# Substitutions in a minibinder against a Longispora NUDIX hydrolase

The site on this NUDIX hydrolase from Longispora posed a mixed chemical problem: a binder had to cover nonpolar side chains on strands, helices and loops while accommodating nearby amides, carboxylates and exposed backbone. All structures and binding effects below were computed, and however plausible, none was measured.

Target sequence: MRQIVRRAARALLYDDDGQLLLIQRTKSNRPVYYTTPGGGIEPQDASPVDALRRELREELGATAEGYQQVHINTFSYGGGVVVQYFFVCRLKELDMSARHGPEFDDPSRGRYDLKKVMPPEGLVGLRLRPEGLKDFLVNNHEALMLAAGLAPTDLLEDP

Starting binder, 94 residues: SEIKKIAEEVFKELIKKDPKMQYYVKKPYETLVEGELTIESIKEFLIQSIFFLNSKNPSRAKEFLKKLKKALKYNNIESLKKVLEDLYEILKSL

Backbone model:
């Protein structure tokens, strides 16, 4: 029986324009890839959402509202399993000048750049981690917009 | 209420079809049945069901989403009740 060795919380973070906020990772001699904001849940976090609030503040200087769990990803690591919990949420504040954390001062970790894309078209061709997340985002685009609290009228006026 | 009874039947059917659904729908369901009925509590529960439907039958999920979007335009609980009743019938037919 395999054990859970790490839990992480990740944001499917939409802004008021319906753009999805991603982290662009650039490392020497490697293809660019993308991740969602978030990270490991630590013992001092009261919940996965509290961990995600901490990570959003650290990574983006951001706050969000309306957290709703919509997806889970698991993968093998170190003889056990890592579980990633995904929460759709709506961006309220964003201040990249307030970004902080040791990974942003360490050149060996490469770059962490904010990337905004307009789903579903803006997701095409992106190397988005984890595997399967891009398909989930594309296939559930309208439901995720509704969950993020974006106006139904904008969704209903589809040409 | 009648809406809470239908939500209970939908909840049971979702769990029956896929036990992992409990991780997504338990909290929205509890919010809906234990609190005051609001458009937001019903919407949250219905949205989780769309994610399930899309994993099983994308064309039915698309049809159901269209009904939900239309009902949300009317912005009243009775329109959402009809959507919830339709969801129950869809789930039973899977």
């Amino acid at each position: 029986m395999r054990q859970i060795v790490r839990r992480a919380a990740r944001a499917l973070l939409y802004d008021d324009d319906g753009q999805l906020l991603l982290i662009q990772r650039t490392k020497s001699n490697r293809p660019v890839y993308y991740t969602t904001p978030g990270g490991g849940i630590e013992p001092q976090d009261a919940s996965p959402v509290d961990a995600l609030r901490r990570e959003l503040r650290e990574e983006l200087g951001a706050t969000a509202e309306g957290y709703q769990q919509v997806h889970i990803n698991t993968f093998s690591y170190g003889g056990g399993v890592v579980v990633q919990y995904f929460f759709v949420c709506r961006l309220k504040e964003l201040d990249m000048s307030a970004r902080h954390g040791p990974e942003f001062d360490d050149p060996s970790r490469g770059r962490y750049d904010l990337k905004k894309v307009m789903p579903p078209e803006g997701l095409v061709g992106l190397r988005l981690r984890p595997e399967g997340l891009k398909d989930f985002l594309v296939n559930n685009h309208e439901a995720l917009m509704l969950a993020a609290g974006l106006a139904p009228t904008d969704l209903l006026e589809d040409p | 209420s009648e809406i809470k009874k239908i939500a209970e039947e939908v909840f049971k059917e979702l769990i029956k079809k896929d036990p992992k659904m409990q991780y997504y729908v338990k909290k929205p369901y509890e919010t809906l049945v234990e609190g005051e009925l609001t458009i937001e509590s019903i919407k949250e529960f219905l949205i989780q069901s769309i994610f399930f439907l899309n994993s099983k039958n994308p064309s039915r999920a698309k049809e159901f989403l269209k009904k939900l979007k239309k009902a949300l335009k009317y912005n009243n609980i009775e329109s959402l009740k009809k959507v919830l009743e339709d969801l129950y019938e869809i789930l039973k037919s899977l």

Initially, the binder's third helix placed Phe51 against target Val70, Phe136, Asn140, Ala143 and Leu144, with the second and fourth helices making flanking contacts. Each mutant was compared with the reference, the best design up to that point. All substitutions were in the binder.

## Glu8 to Lys, Ser41 to Thr, Glu44 to Gln

Only Glu44 touched the target, packing against its Gln68 and forming a backbone hydrogen bond to it. The predicted effect on binding was a probable wash. Gln44 kept that bond, which presumably needed no side-chain charge, and the other two positions remained out of contact.

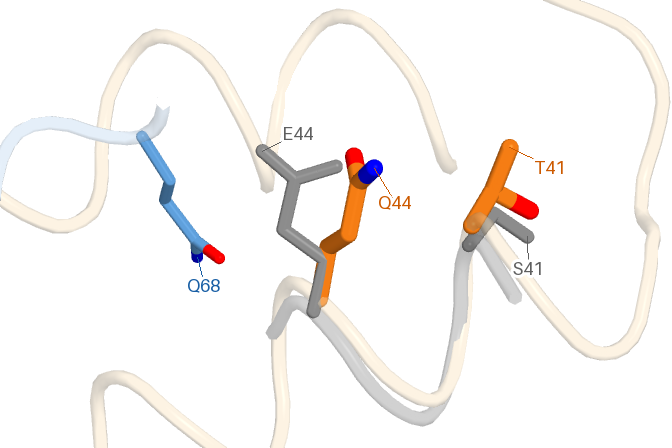
Glu44 to Gln and Ser41 to Thr near target Gln68, with old side chains gray, new ones orange and target residues blue. Each close-up shows one of several predicted models, with close polar atoms joined by dashes; the text follows the consensus of the predictions, so the two can differ.

## Ile47 to Leu, Leu65 to Ala

Ile47 rested on target Leu146 and Ala147, and Leu65 on target Glu142. There was reason to expect much weaker binding from this mutant. Leu47 added target Ala143 and Ala65 still reached Glu142, but binder Lys43 lost its packing and Glu44 its hydrogen bond. Altered branching or lost bulk may have unsettled the helices.

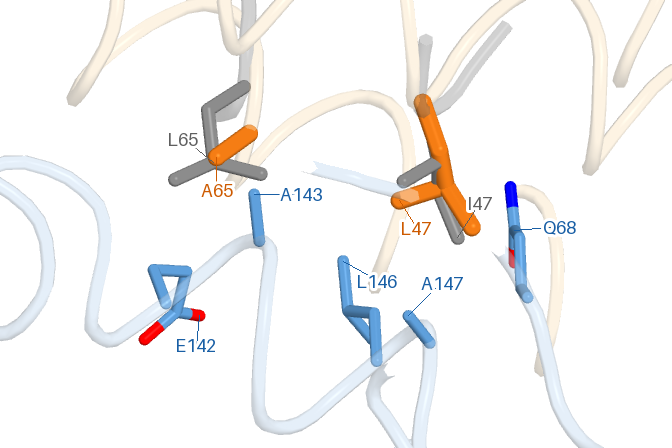
Ile47 to Leu and Leu65 to Ala, with target Gln68, Glu142, Ala143, Leu146 and Ala147.

## Glu34 to Asp

Glu34, in the second helix, made no persistent target contact. The substitution was judged neutral for predicted binding. Asp34 also stayed clear, keeping the same charge on a shorter side chain.

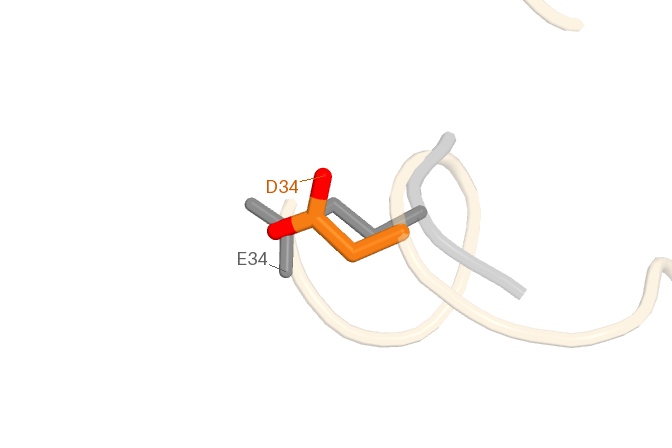
Glu34 to Asp, with no target residue close enough to draw.

## Tyr29 to Arg, Gln48 to Phe

Tyr29 lay outside the interface, while Gln48, in the third helix, hydrogen-bonded to the backbone of target Gln69. The computed verdict was better binding, and this mutant became the reference.

Arg29 made no contact, but Phe48 lay across target Gln69, Val70 and His71. The binder shifted: Tyr24 stopped packing on target residues 70 to 72, Lys20 reached target Ile72, and Gln22 and Tyr23 reached target Met1. A flat ring plausibly covered the strand better than an amide, although neither substitution was tested alone.

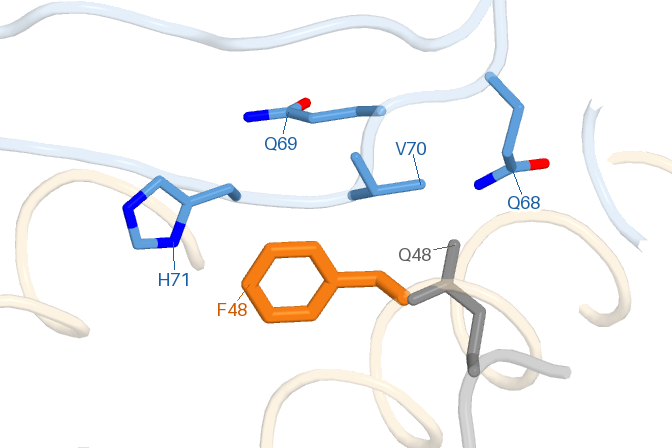
Gln48 to Phe, with target Gln68, Gln69, Val70 and His71.

## Lys20 to Val, Gln22 to Val, Lys69 to Ile

Lys20 touched target Ile72 and Gln22 touched target Met1. Binder Lys69 packed on target Leu156 and hydrogen-bonded to the backbone of Leu155. Predicted affinity was lowered relative to the reference. Neither valine held a contact, Ile69 kept only the packing, and binder Tyr23 lost target Met1, Arg2 and Ile4. The longer polar side chains may have supplied necessary reach.

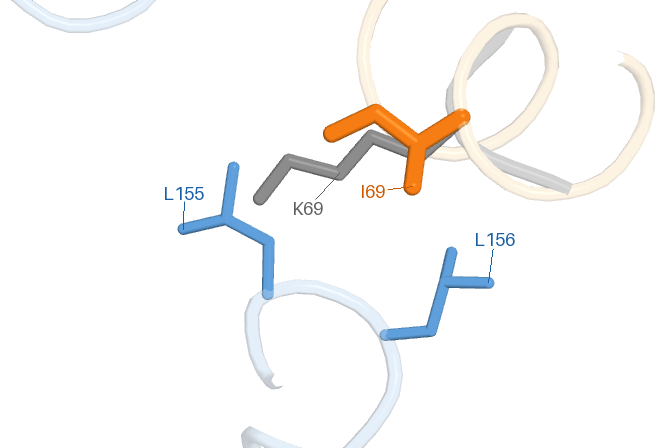
Lys69 to Ile by target Leu155 and Leu156, with the old binder laid onto the new pose.

## Phe48 to Tyr

Phe48 spanned target Gln69, Val70 and His71. In the model, binding moved sharply downward. Tyr48 retained only Val70, and binder residues 20, 22 and 23 lost contacts gained in the earlier shift. The added hydroxyl may have been hard to fit or to bury against the strand.

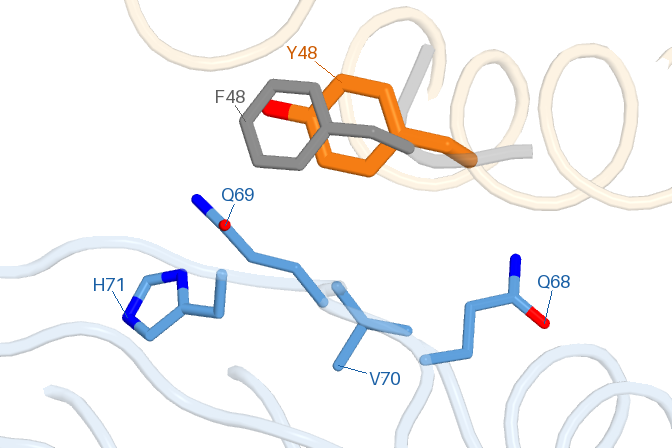
Phe48 to Tyr, with target Gln68, Gln69, Val70 and His71.

## Tyr24 to His

Tyr24, in the second helix, packed against target Gln69. The prediction was a probable impairment, and a large one. His24 settled on target His71 and Ile72, while neighboring Tyr23 lost its hydrogen bond to target Arg2 and its contact with Val81. The smaller, more polar ring perhaps failed to hold this helix in place.

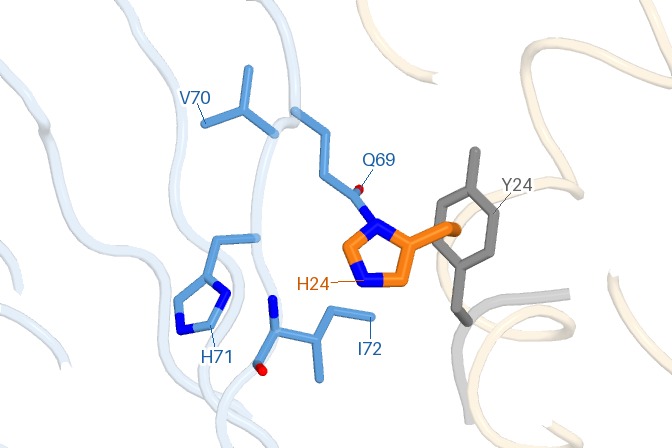
Tyr24 to His, with target Gln69, Val70, His71 and Ile72.

## Tyr23 to Lys, Glu44 to Ser

Tyr23 nestled among target Met1, Ile4, Thr74, Val81 and Val83 and hydrogen-bonded to the Arg2 backbone. Glu44 had its backbone bond to target Gln68. This pair was expected to make binding far weaker. Ser44 preserved its bond, but Lys23 held no contact and the binder moved. Replacing a ring with a charge at a largely nonpolar patch was the likelier cause, though it was not isolated.

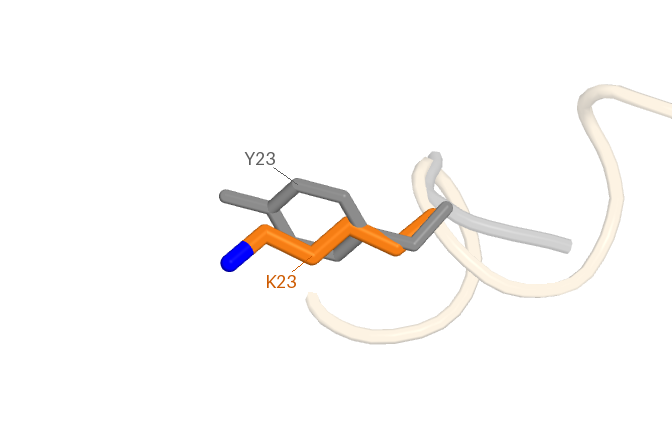
Tyr23 to Lys, with the old binder laid onto the new pose and no target residue close enough to draw.

## Tyr24 to Asn, Ser55 to Phe, Lys73 to Arg

Tyr24 leaned on target Gln69, Ser55 grazed target Phe136 and Asn140, and Lys73 hydrogen-bonded to the target's Asp158 backbone. The combination was a heavy loser for predicted binding. Asn24 touched target Ile72, Arg73 touched target Leu156, and Phe55 found no partner. Binder Tyr23 lost Arg2 and Val81, as it had with His24, again suggesting a need for the larger ring at position 24.

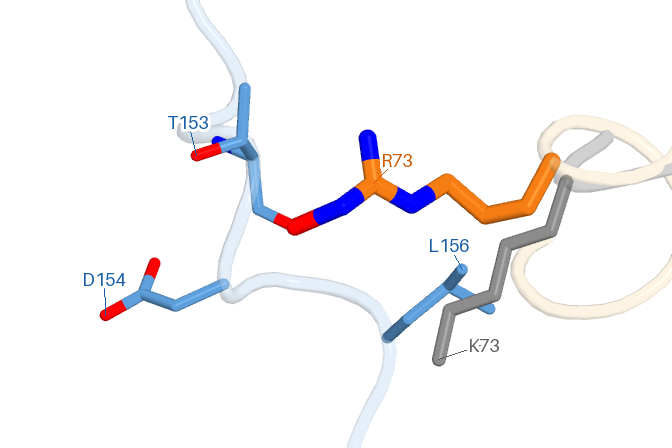
Lys73 to Arg by target Thr153, Asp154 and Leu156, with the old binder laid onto the new pose.

## Leu72 to Lys

Binder Leu72, in a loop, had no lasting target contact in the reference. The computed call was better binding, and Lys72 was carried forward. It packed against target Leu156. Lysine offers both a hydrocarbon stem and a positive tip, which may have suited the target's acidic tail, although no salt bridge was seen.

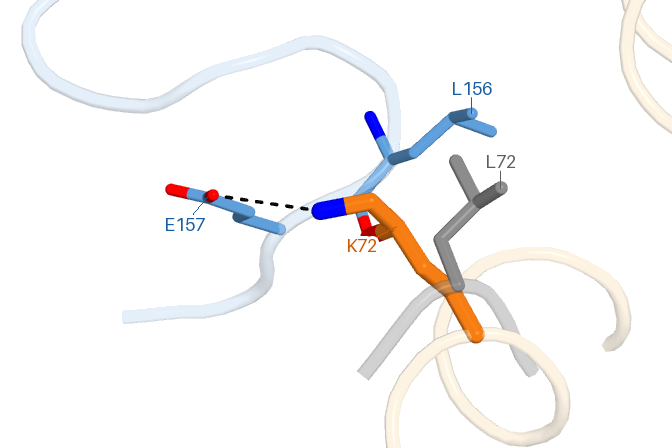
Leu72 to Lys, with target Leu156 and Glu157.

## Leu65 to Ile

Leu65, in the fourth helix, now packed on target Leu155. Modelled affinity was neither raised nor lowered. Ile65 only brushed Leu155, while binder Ser55 gained a hydrogen bond to target Asn140. An aliphatic side chain of equal size apparently sufficed.

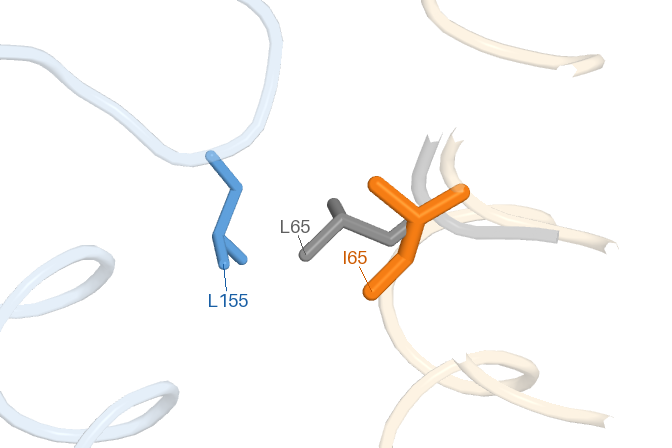
Leu65 to Ile, with target Leu155.

## Phe48 to Val

Phe48 still covered target Gln69 through His71. Predicted binding fell steeply. Val48 scarcely reached target Gln68, the binder shifted, and Tyr23 and Tyr24 both lost contacts. Valine was probably too short to span the strand, so nonpolar character alone was not enough.

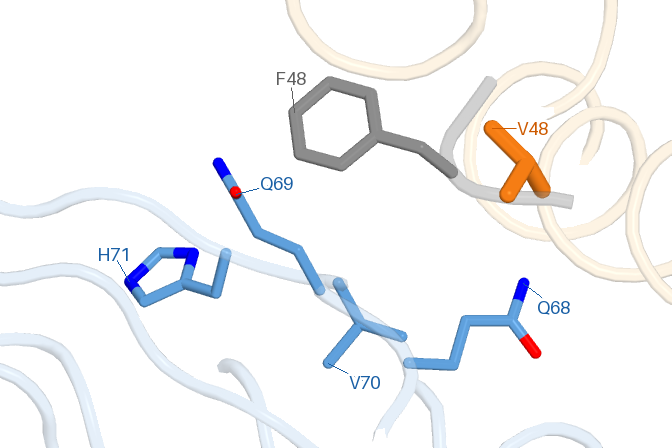
Phe48 to Val, with target Gln68, Gln69, Val70 and His71.

## Lys73 to Ser

Lys73, in a loop, by now only grazed target Asp158. The model indicated a probable wash for binding. Ser73 made no contact, suggesting that this peripheral charge had contributed little.

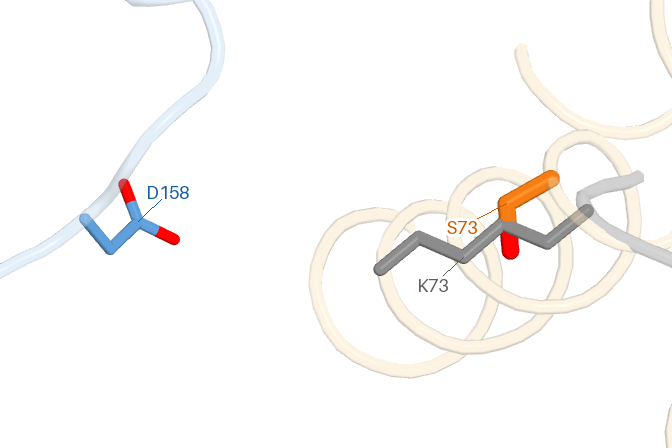
Lys73 to Ser, with target Asp158.

## Phe48 to Trp

The reference ring lay over target Gln69, Val70 and His71. There was reason to expect far weaker binding after this substitution. Trp48, like Tyr48, kept only Val70. With both larger rings and the smaller valine disfavored, the position appeared to select closely for size and shape.

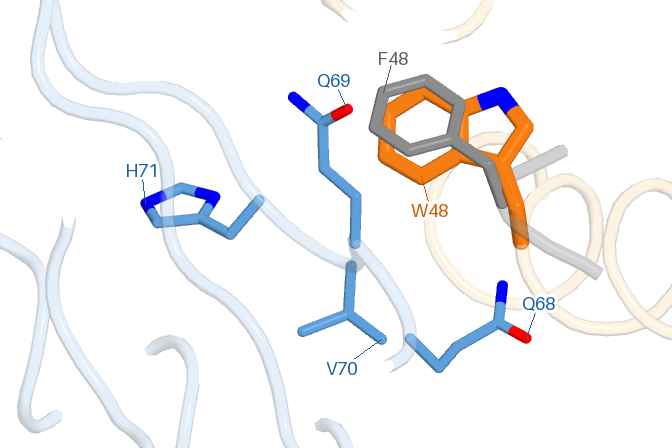
Phe48 to Trp, with target Gln68, Gln69, Val70 and His71.

## Gln22 to Met, Phe51 to Tyr, Lys69 to Pro

Gln22 touched target Met1, and Phe51 sat among target Val70, Phe136, Asn140, Ala143 and Leu144. Binder Lys69 skimmed target residues 155 to 158. This mutant was a decided loser for predicted binding. It could not be placed reliably on the target, so no new contacts were assigned. A hydroxyl in a mostly nonpolar pocket and a proline within the fourth helix were both plausible causes.

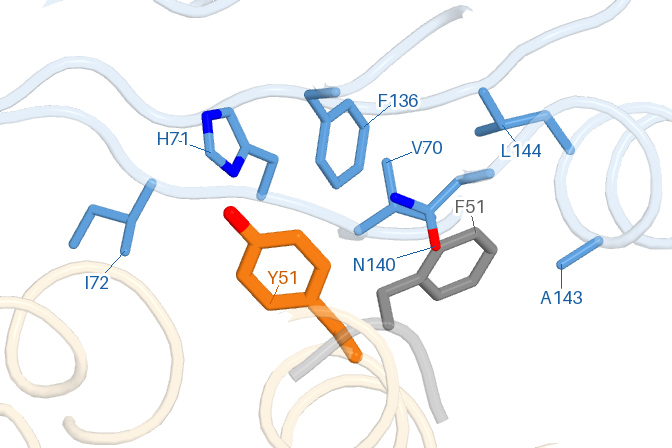
Phe51 to Tyr, with the mutant laid onto the earlier pose among target Val70, His71, Ile72, Phe136, Asn140, Ala143 and Leu144.

## Ala7 to Leu, Ser49 to Phe, Asn54 to Gly

Ala7 and Ser49 did not contact the target. Asn54 hydrogen-bonded to the target's Asn139 backbone and to Asn140, against which it also packed. The prediction was better binding, and all three substitutions were kept.

Leu7 and Phe49 stayed off the target, and Gly54 only skirted the two asparagines. Binder Phe51 gained target Leu155, Tyr24 gained Ile72, and Ser55 bonded to Asn140, while binder residues 44 and 47 released target Gln68. Glycine may have allowed closer seating, or the larger residues may have firmed up the binder, but the contacts did not settle which.

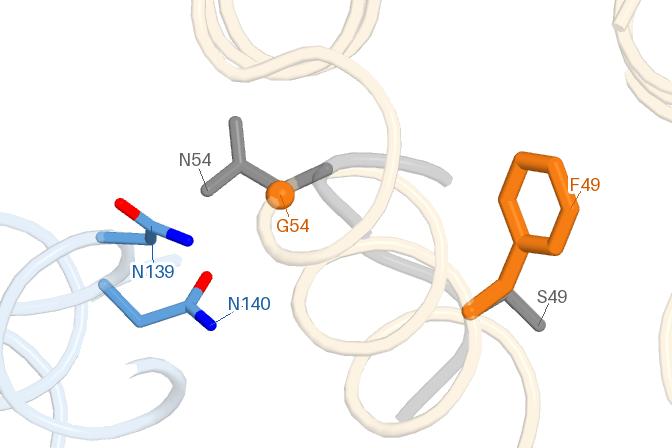
Asn54 to Gly and Ser49 to Phe, with target Asn139 and Asn140.

## The resulting design and what the target favored

This last mutant was the best overall, with far better predicted binding than the start and a confidently modelled interface. It carried Leu7, Arg29, Phe48, Phe49, Gly54 and Lys72.

Final sequence: SEIKKILEEVFKELIKKDPKMQYYVKKPRETLVEGELTIESIKEFLIFFIFFLGSKNPSRAKEFLKKLKKAKKYNNIESLKKVLEDLYEILKSL

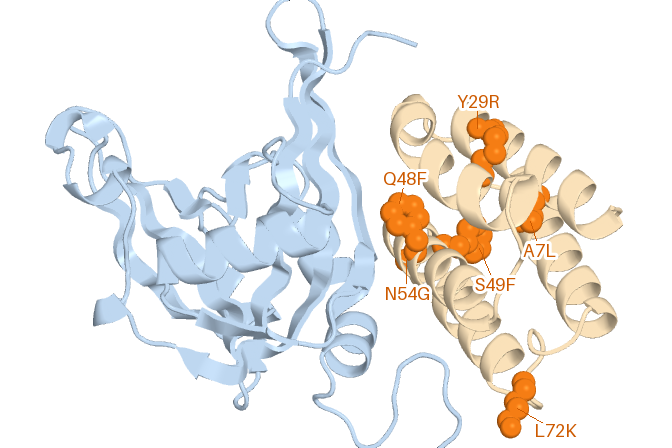
The final complex, with the target pale blue, the binder pale orange and side chains that differ from the start as orange spheres.

The predictions favored four aromatic binder residues, each on its own patch of the target. Phe48 covered the Gln69 to His71 strand, and Tyr24 met Gln69 and Ile72. Tyr23 occupied the patch formed by Met1, Ile4, Thr74, Val81 and Val83, and Phe51 sat between Val70 and the helical Phe136, Ala143 and Leu144. Single substitutions supported Phe48 and Tyr24, whereas the case for Tyr23 and Phe51 rested on contacts and combined changes.

Around these, aliphatic binder residues Ile47, Leu65 and Leu68 packed on target Leu155 and Leu156. Binder Ser55 hydrogen-bonded to target Asn140, and Lys62 formed a salt bridge with target Glu142. Lysine was preferred to leucine at binder position 72, although it held no steady contact in the final model. Positions 34 and 73 tolerated shorter polar residues.

The predictions argued against Tyr, Trp or Val at binder position 48 and against smaller polar residues at 24. With less certainty, because they came in combinations, they also disfavored Lys at 23, Val at 20 and 22, Leu47 with Ala65, Tyr at 51 and Pro at 69.